The surface this binder covers, on a JmjC domain-containing protein, is made mostly of beta strands. It includes a strand near the start of the target chain, strands from farther along, and the adjoining loops. The binder is a 75-residue miniprotein that meets it with a strand and two helices.

Target sequence: MKQIEMQTDGFYRIIPMKEFRRTPGVEFHIMTKDTIPRIDGVDRVIHETDALSPGSIGDIARPWYMHRHQDDNLLVLSGKRTVDIYHRPTKQMLSFEATRDEIKMNGETVYSEPAILVWPRGVFHRIKSGKEGSASLNLATRYEGFDIKTNFSIYDLNIETGEYREIRRGDLDQR

Starting binder: HPLAVTIRRGGGSPAEFKRLIRIVLKQFRSMAASLRKHVAEAARNGDPDLEELQQYLRDSEEPIRELEEILRSLS

This is the structural model for those sequences.
Amino acid sequence: MKQIEMQTDGFYRIIPMKEFRRTPGVEFHIMTKDTIPRIDGVDRVIHETDALSPGSIGDIARPWYMHRHQDDNLLVLSGKRTVDIYHRPTKQMLSFEATRDEIKMNGETVYSEPAILVWPRGVFHRIKSGKEGSASLNLATRYEGFDIKTNFSIYDLNIETGEYREIRRGDLDQR
Amino acid sequence: HPLAVTIRRGGGSPAEFKRLIRIVLKQFRSMAASLRKHVAEAARNGDPDLEELQQYLRDSEEPIRELEEILRSLS
Repeated sequence: MKQIEMQTDGFYRIIPMKEFRRTPGVEFHIMTKDTIPRIDGVDRVIHETDALSPGSIGDIARPWYMHRHQDDNLLVLSGKRTVDIYHRPTKQMLSFEATRDEIKMNGETVYSEPAILVWPRGVFHRIKSGKEGSASLNLATRYEGFDIKTNFSIYDLNIETGEYREIRRGDLDQR
Repeated sequence: HPLAVTIRRGGGSPAEFKRLIRIVLKQFRSMAASLRKHVAEAARNGDPDLEELQQYLRDSEEPIRELEEILRSLS
């Protein structure tokens, strides 16, 4: 294997992409077969300057998503995304920065190449984009019980205790 | 079923592999320290999550030993 893969089960996975072609002005990286067991959805996600996802709700400035029945596999194509993830059983939080060419974990570069940042179902996450905004694809793996009406529900989460509550049902922001 | 870590040595340099092992080891040590705190609090307060937290703490110890052994072998 020519690349280092990094994973903590139940929390996150970072999958470097394989460089496939490089010619003047053109760069190809590929995802090898079996990198993601199954892709059930592909989301094109564009963030403008300093965007928050999810955004503030009432007096809660930085609430969280949590998908009960979906894994997220994030590929950033432009700009910078800061992704906070939280593993509730261990009350562990990590902060990742992802660009088209780099992944940092808690401020330390772990990959200097295109890579996919993965968090499985049950992991809380929130995202902030930098001043240039950002563009990404999310490659979703979905499981029995998946419900689009609640998949993007938004939560208030106490990272010290792990207590959480739904503060906005996902379908309220869907068309 | 418990927390586990996987770091595959590939085409990266030995120095890069060692650096990544240190980063993940730092993460696991931080998690174990946090778990010890939560276990102590749960024990004092009669928290129903005590047994689950104790299990996660136990499960975190083996990855730490494995990562430390890998670092020693790379010295």

Every structure and outcome here comes from computation, and nothing has been measured. Each design is built on the best one so far, called the parent sequence, and compared with it.

At the outset, the binder's Ala4 and Thr6 pair through their backbones with the target's Asp9 and Gln7, and its Arg8 forms a salt bridge with Glu5. The first helix runs from the target's Glu108 and Val110, past Leu94, to Thr90 and Lys91. The second rests Tyr56 against the target's His87, Pro89 and Thr90.

The first design changes glutamine 27 to alanine in the first helix, and computed binding drops sharply. Gln27 packs against the target's Leu94, whereas alanine only grazes Met105. A methyl group is probably too short to fill the space.

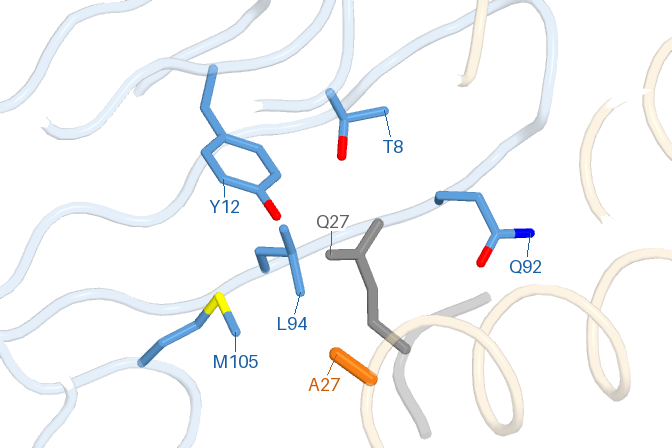
Glutamine 27 to alanine near the target's Leu94 and Met105, with the old side chain gray, the new one orange and target residues blue. Here and below, any dashes link polar atoms that lie close in one sampled model; the text follows the consensus of the predictions, so the two can differ.

Combining leucine 3 to threonine, glycine 10 to isoleucine and glutamine 27 to phenylalanine is predicted to impair binding. Thr3, like leucine, only brushes the target's Thr8 and Asp9. Ile10, in a loop, gains packing and a backbone hydrogen bond with the target's Gln3, while Phe27 reaches Tyr12 and Met105 as well as Leu94. These added contacts do not explain the decline.

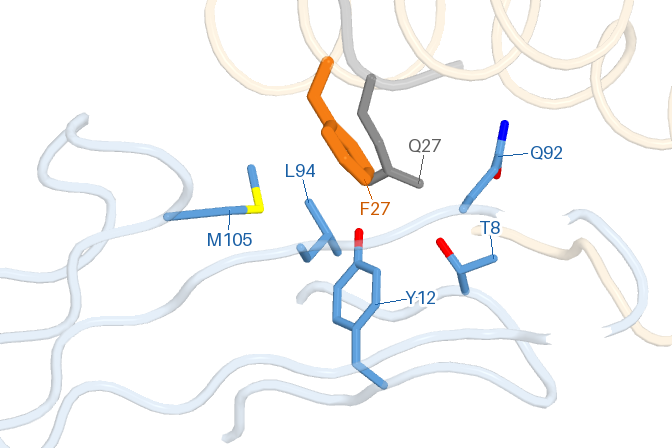
Glutamine 27 to phenylalanine, with the target's Tyr12, Leu94 and Met105.

With isoleucine 7 to arginine, glycine 10 to isoleucine and glutamine 27 to tryptophan, the design ranks worse. Arg7 loses isoleucine's faint touch on the target's Ile4 and Glu5, and Ile10 only skims Ile4. Trp27 spreads over the target's Phe11, Tyr12, Leu94 and Met105. Both designs with an aromatic residue at 27 also carry Ile10, so the rings cannot be singled out for blame.

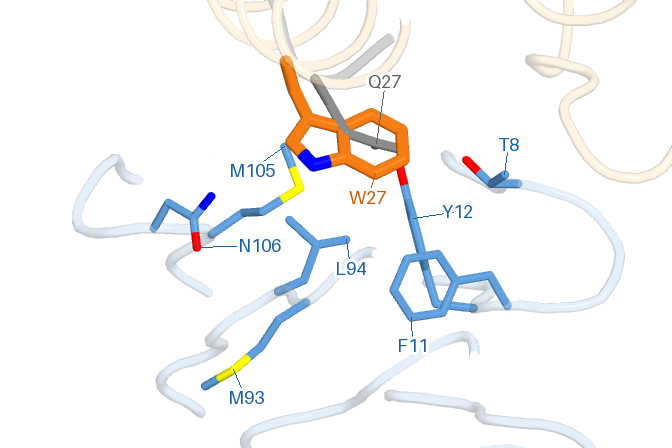
Glutamine 27 to tryptophan among the target's Phe11, Tyr12, Leu94 and Met105.

Isoleucine 7 to leucine, together with histidine 38 to tyrosine, is predicted to improve binding. On the binder's strand, Leu7 packs against the target's Met6, a suitably nonpolar partner that isoleucine misses. In the first helix, Tyr38 leans on the target's Lys91 as histidine does. Both edits enter the parent sequence.

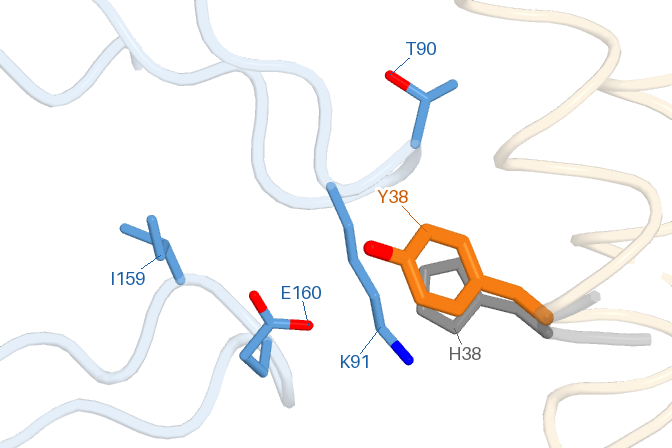
Histidine 38 to tyrosine beside the target's Thr90 and Lys91.

Changing leucine 3 to phenylalanine sends computed binding steeply down. Either side chain packs on the target's Thr8, but with phenylalanine the binder's Ala4 loses its packing on Asp9, and its Gln27 loses Tyr12. The rigid ring may be too bulky for this end of the strand.

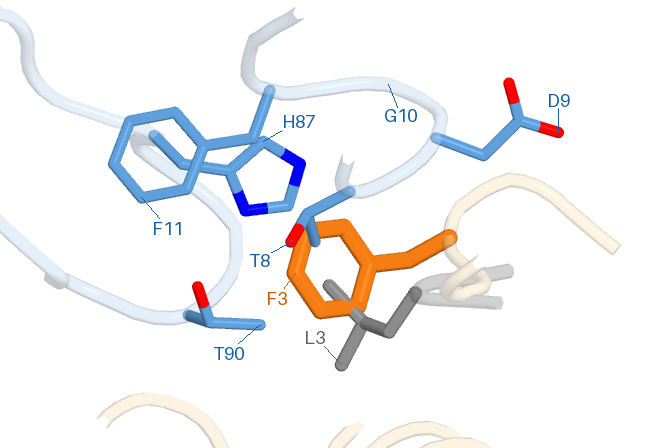
Leucine 3 to phenylalanine near the target's Thr8 and Asp9.

Returning leucine 7 to isoleucine ranks far worse. The side chain leaves the target's Met6 and settles on Ile4. Since Tyr38 is still present, this design isolates the value of Leu7. The two isomers are similarly hydrophobic, so shape is the likely cause: leucine branches farther from the backbone, which seems to suit Met6.

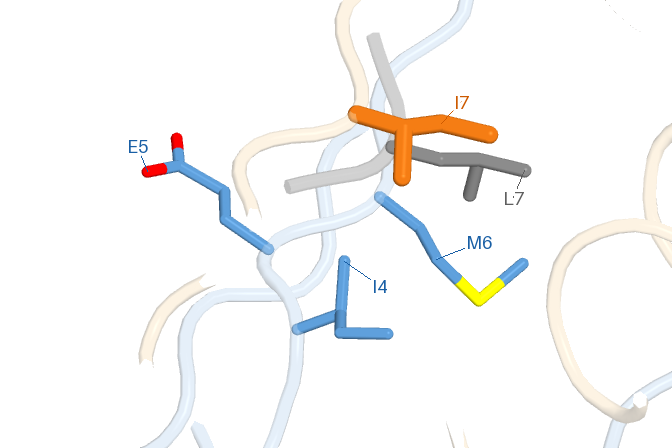
Leucine 7 to isoleucine, with the target's Ile4, Glu5 and Met6.

When the edit is glycine 12 to arginine, computed binding rises markedly. This loop glycine has no lasting contact with the target. Arginine forms a salt bridge with the target's Glu5 and a hydrogen bond to the backbone of Val110, so its long, positive side chain plausibly ties two target strands to the binder. Nearby, the binder's Arg19 replaces Lys26 as the salt-bridge partner of Glu108. Arg12 is carried forward.

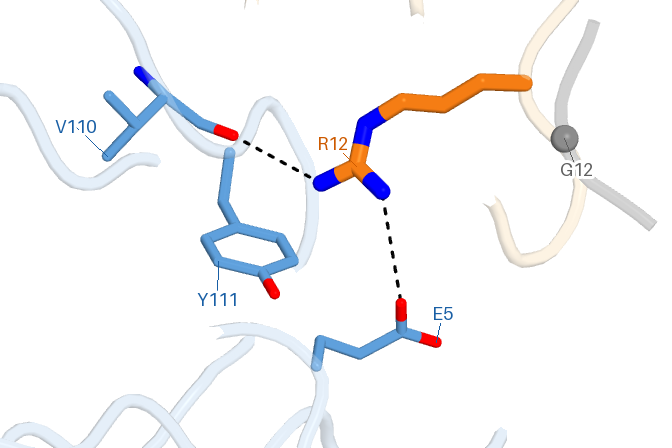
Glycine 12 to arginine, with the target's Glu5, Val110 and Tyr111.

The pairing of arginine 12 to leucine with proline 14 to aspartate is predicted to impair binding severely. Leu12 packs on the target's Ile4 but can supply neither of arginine's polar bonds. Position 14, in the first helix, stays clear of the target with either residue. The lost bonds are the likelier cause, though aspartate may contribute.

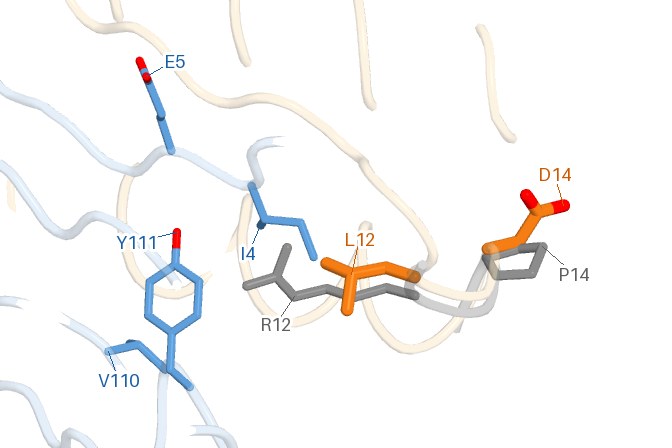
Arginine 12 to leucine and proline 14 to aspartate, with the target's Ile4, Glu5 and Val110.

A design with methionine 31 to arginine ranks much worse. This helix position still packs on the target's Gln92, but the binder's Leu3 and Phe28 come off Thr8, and its Tyr56 comes off His87. A large, charged group here may unsettle the surrounding packing.

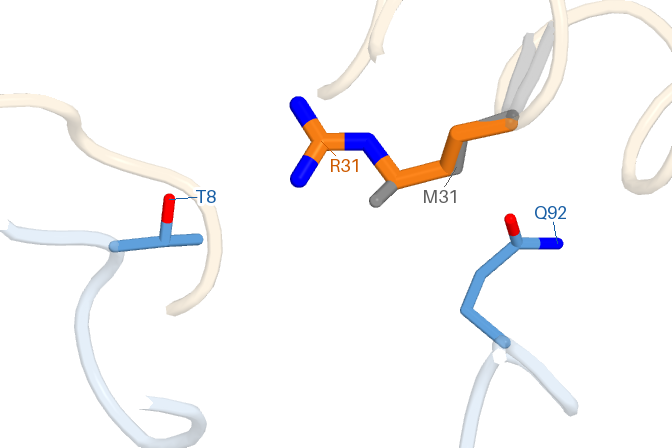
Methionine 31 to arginine near the target's Thr8 and Gln92.

Computed binding goes up with alanine 4 to lysine, phenylalanine 28 to glutamine and tyrosine 38 to methionine. Lys4 keeps the backbone pairing with the target's Asp9. Gln28 replaces packing on Thr8 with a hydrogen bond, a natural match for a hydroxyl-bearing residue, and flexible Met38 covers the target's Thr90 as well as Lys91. The binder's Gln27 and Ser30 also gain hydrogen bonds to Gln92. The credit cannot be divided, and all three edits join the parent sequence.

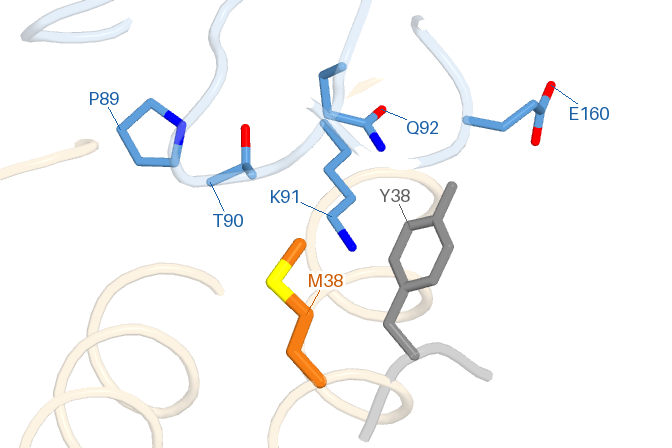
Tyrosine 38 to methionine beside the target's Thr90, Lys91 and Gln92.

Leucine 3 to methionine leaves predicted binding about the same. The backbone hydrogen bond with the target's Asp9 survives, although packing on Thr90 is lost. A flexible chain of similar size seems to be tolerated, but the parent sequence keeps leucine.

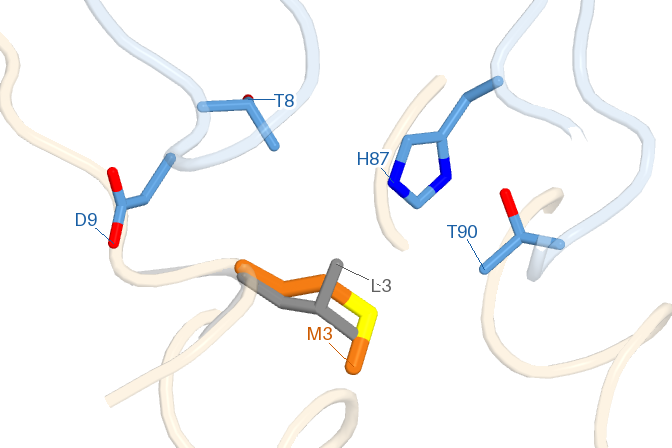
Leucine 3 to methionine, with the target's Thr8, Asp9 and Thr90.

Valine 5 to leucine plus methionine 31 to serine is predicted to weaken binding. Strand position 5 makes only glancing contact before and after. In the parent sequence, Met31 packs on the target's Phe11, Thr90 and Gln92, whereas serine offers just a hydrogen bond to Gln92, and the binder's Gln27 loses its own bond to that residue. The shorter side chain probably leaves a gap, though the edits are not separated.

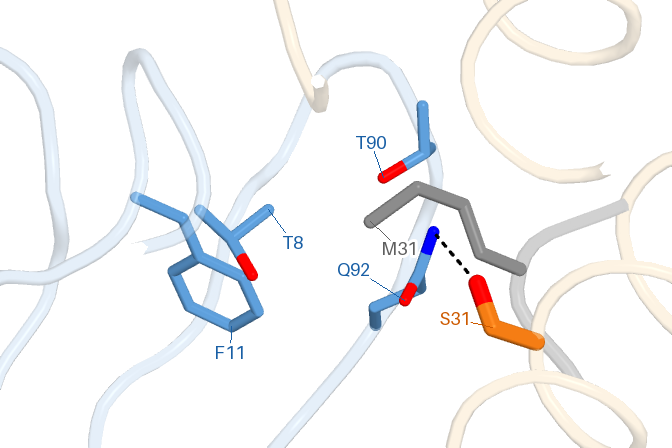
Methionine 31 to serine among the target's Phe11, Thr90 and Gln92.

The design carrying histidine 1 to arginine, leucine 3 to valine and methionine 31 to glutamine ranks worse. Arg1 gives up a marginal contact with the target's Asp9, and Val3 loses both the backbone bond to Asp9 and the packing on Thr90. Gln31 retains Thr90 and Gln92 but not Phe11, whose ring may prefer methionine's nonpolar tip. Any of these losses could matter.

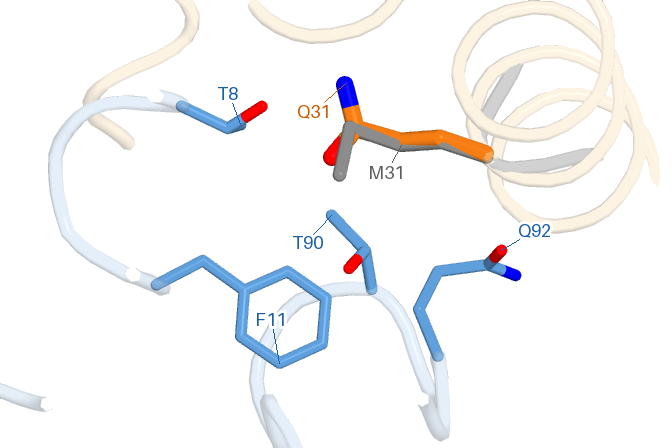
Methionine 31 to glutamine among the target's Phe11, Thr90 and Gln92.

With proline 63 to asparagine, computed binding is essentially unchanged. Neither residue reaches the target from this part of the second helix, which fits the outcome despite some contacts shifting around the target's Thr8 and Asp9. The edit is not kept.

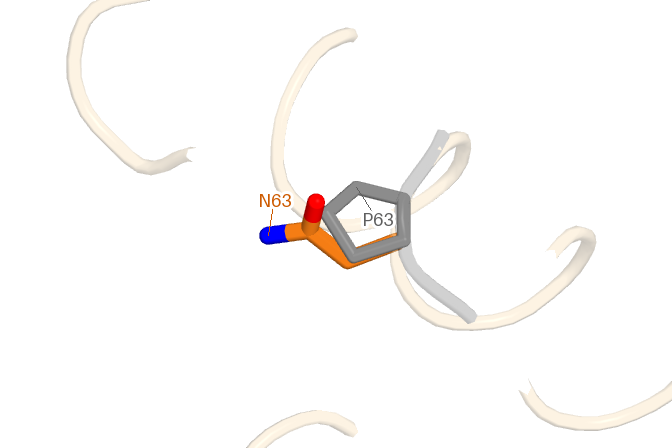
Proline 63 to asparagine, with no target residue near enough to draw.

Making both leucine 20 to glycine and methionine 38 to phenylalanine lowers computed binding greatly. Leu20 packs on the target's Met6 and Val110, while glycine has no side chain to offer and tends to destabilize helices. Phe38 keeps the target's Lys91 but loses Thr90. The stripped hydrophobic contact is a plausible main cause, but the design does not isolate it.

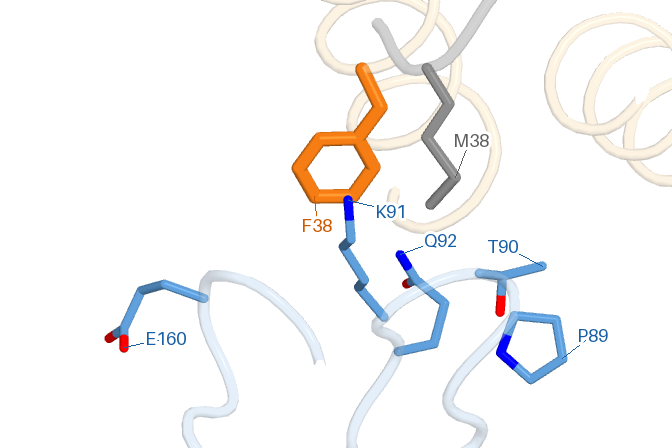
Methionine 38 to phenylalanine beside the target's Thr90 and Lys91.

The best design overall differs from the start at Lys4, Leu7, Arg12, Gln28 and Met38. Its predicted binding is far better than the starting binder's, and its interface is modelled with confidence.

Final binder: HPLKVTLRRGGRSPAEFKRLIRIVLKQQRSMAASLRKMVAEAARNGDPDLEELQQYLRDSEEPIRELEEILRSLS

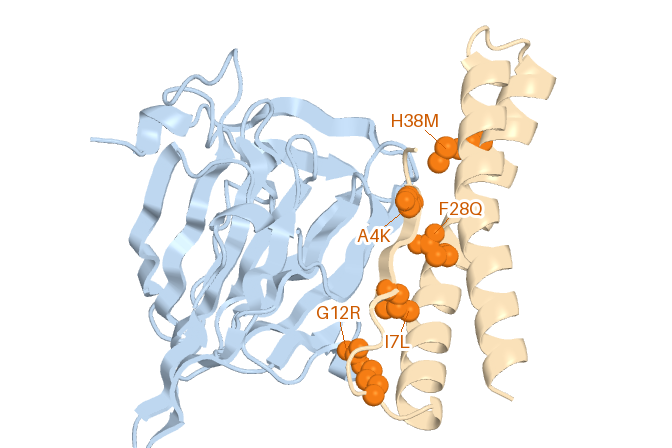
The final complex, with the target pale blue, the binder pale orange and the side chains that differ from the start as orange spheres.

For this target, the predictions favor a binder strand that pairs by its backbone with the target's Glu5, Gln7 and Asp9. The clearest side-chain preferences are leucine at binder position 7, against the target's Met6, and arginine at 12, reaching Glu5 and the backbone of Val110. Position 3 accepts leucine or methionine.

Along the first helix, the predictions favor keeping Leu20 on the target's Met6 and Val110, Gln27 between Gln92 and Leu94, and a long, nonpolar methionine at 31 against Phe11, Thr90 and Gln92. Lys4, Gln28 and Met38 are supported only as a group, and the pairing of binder Arg19 with target Glu108 is never tested directly. The predictions argue against phenylalanine at 3, isoleucine at 7, alanine at 27 and arginine at 31. Less directly, they also discourage removing the side chain at 20, placing a small or polar residue at 31, or trading the polar bonds at 12 for nonpolar packing.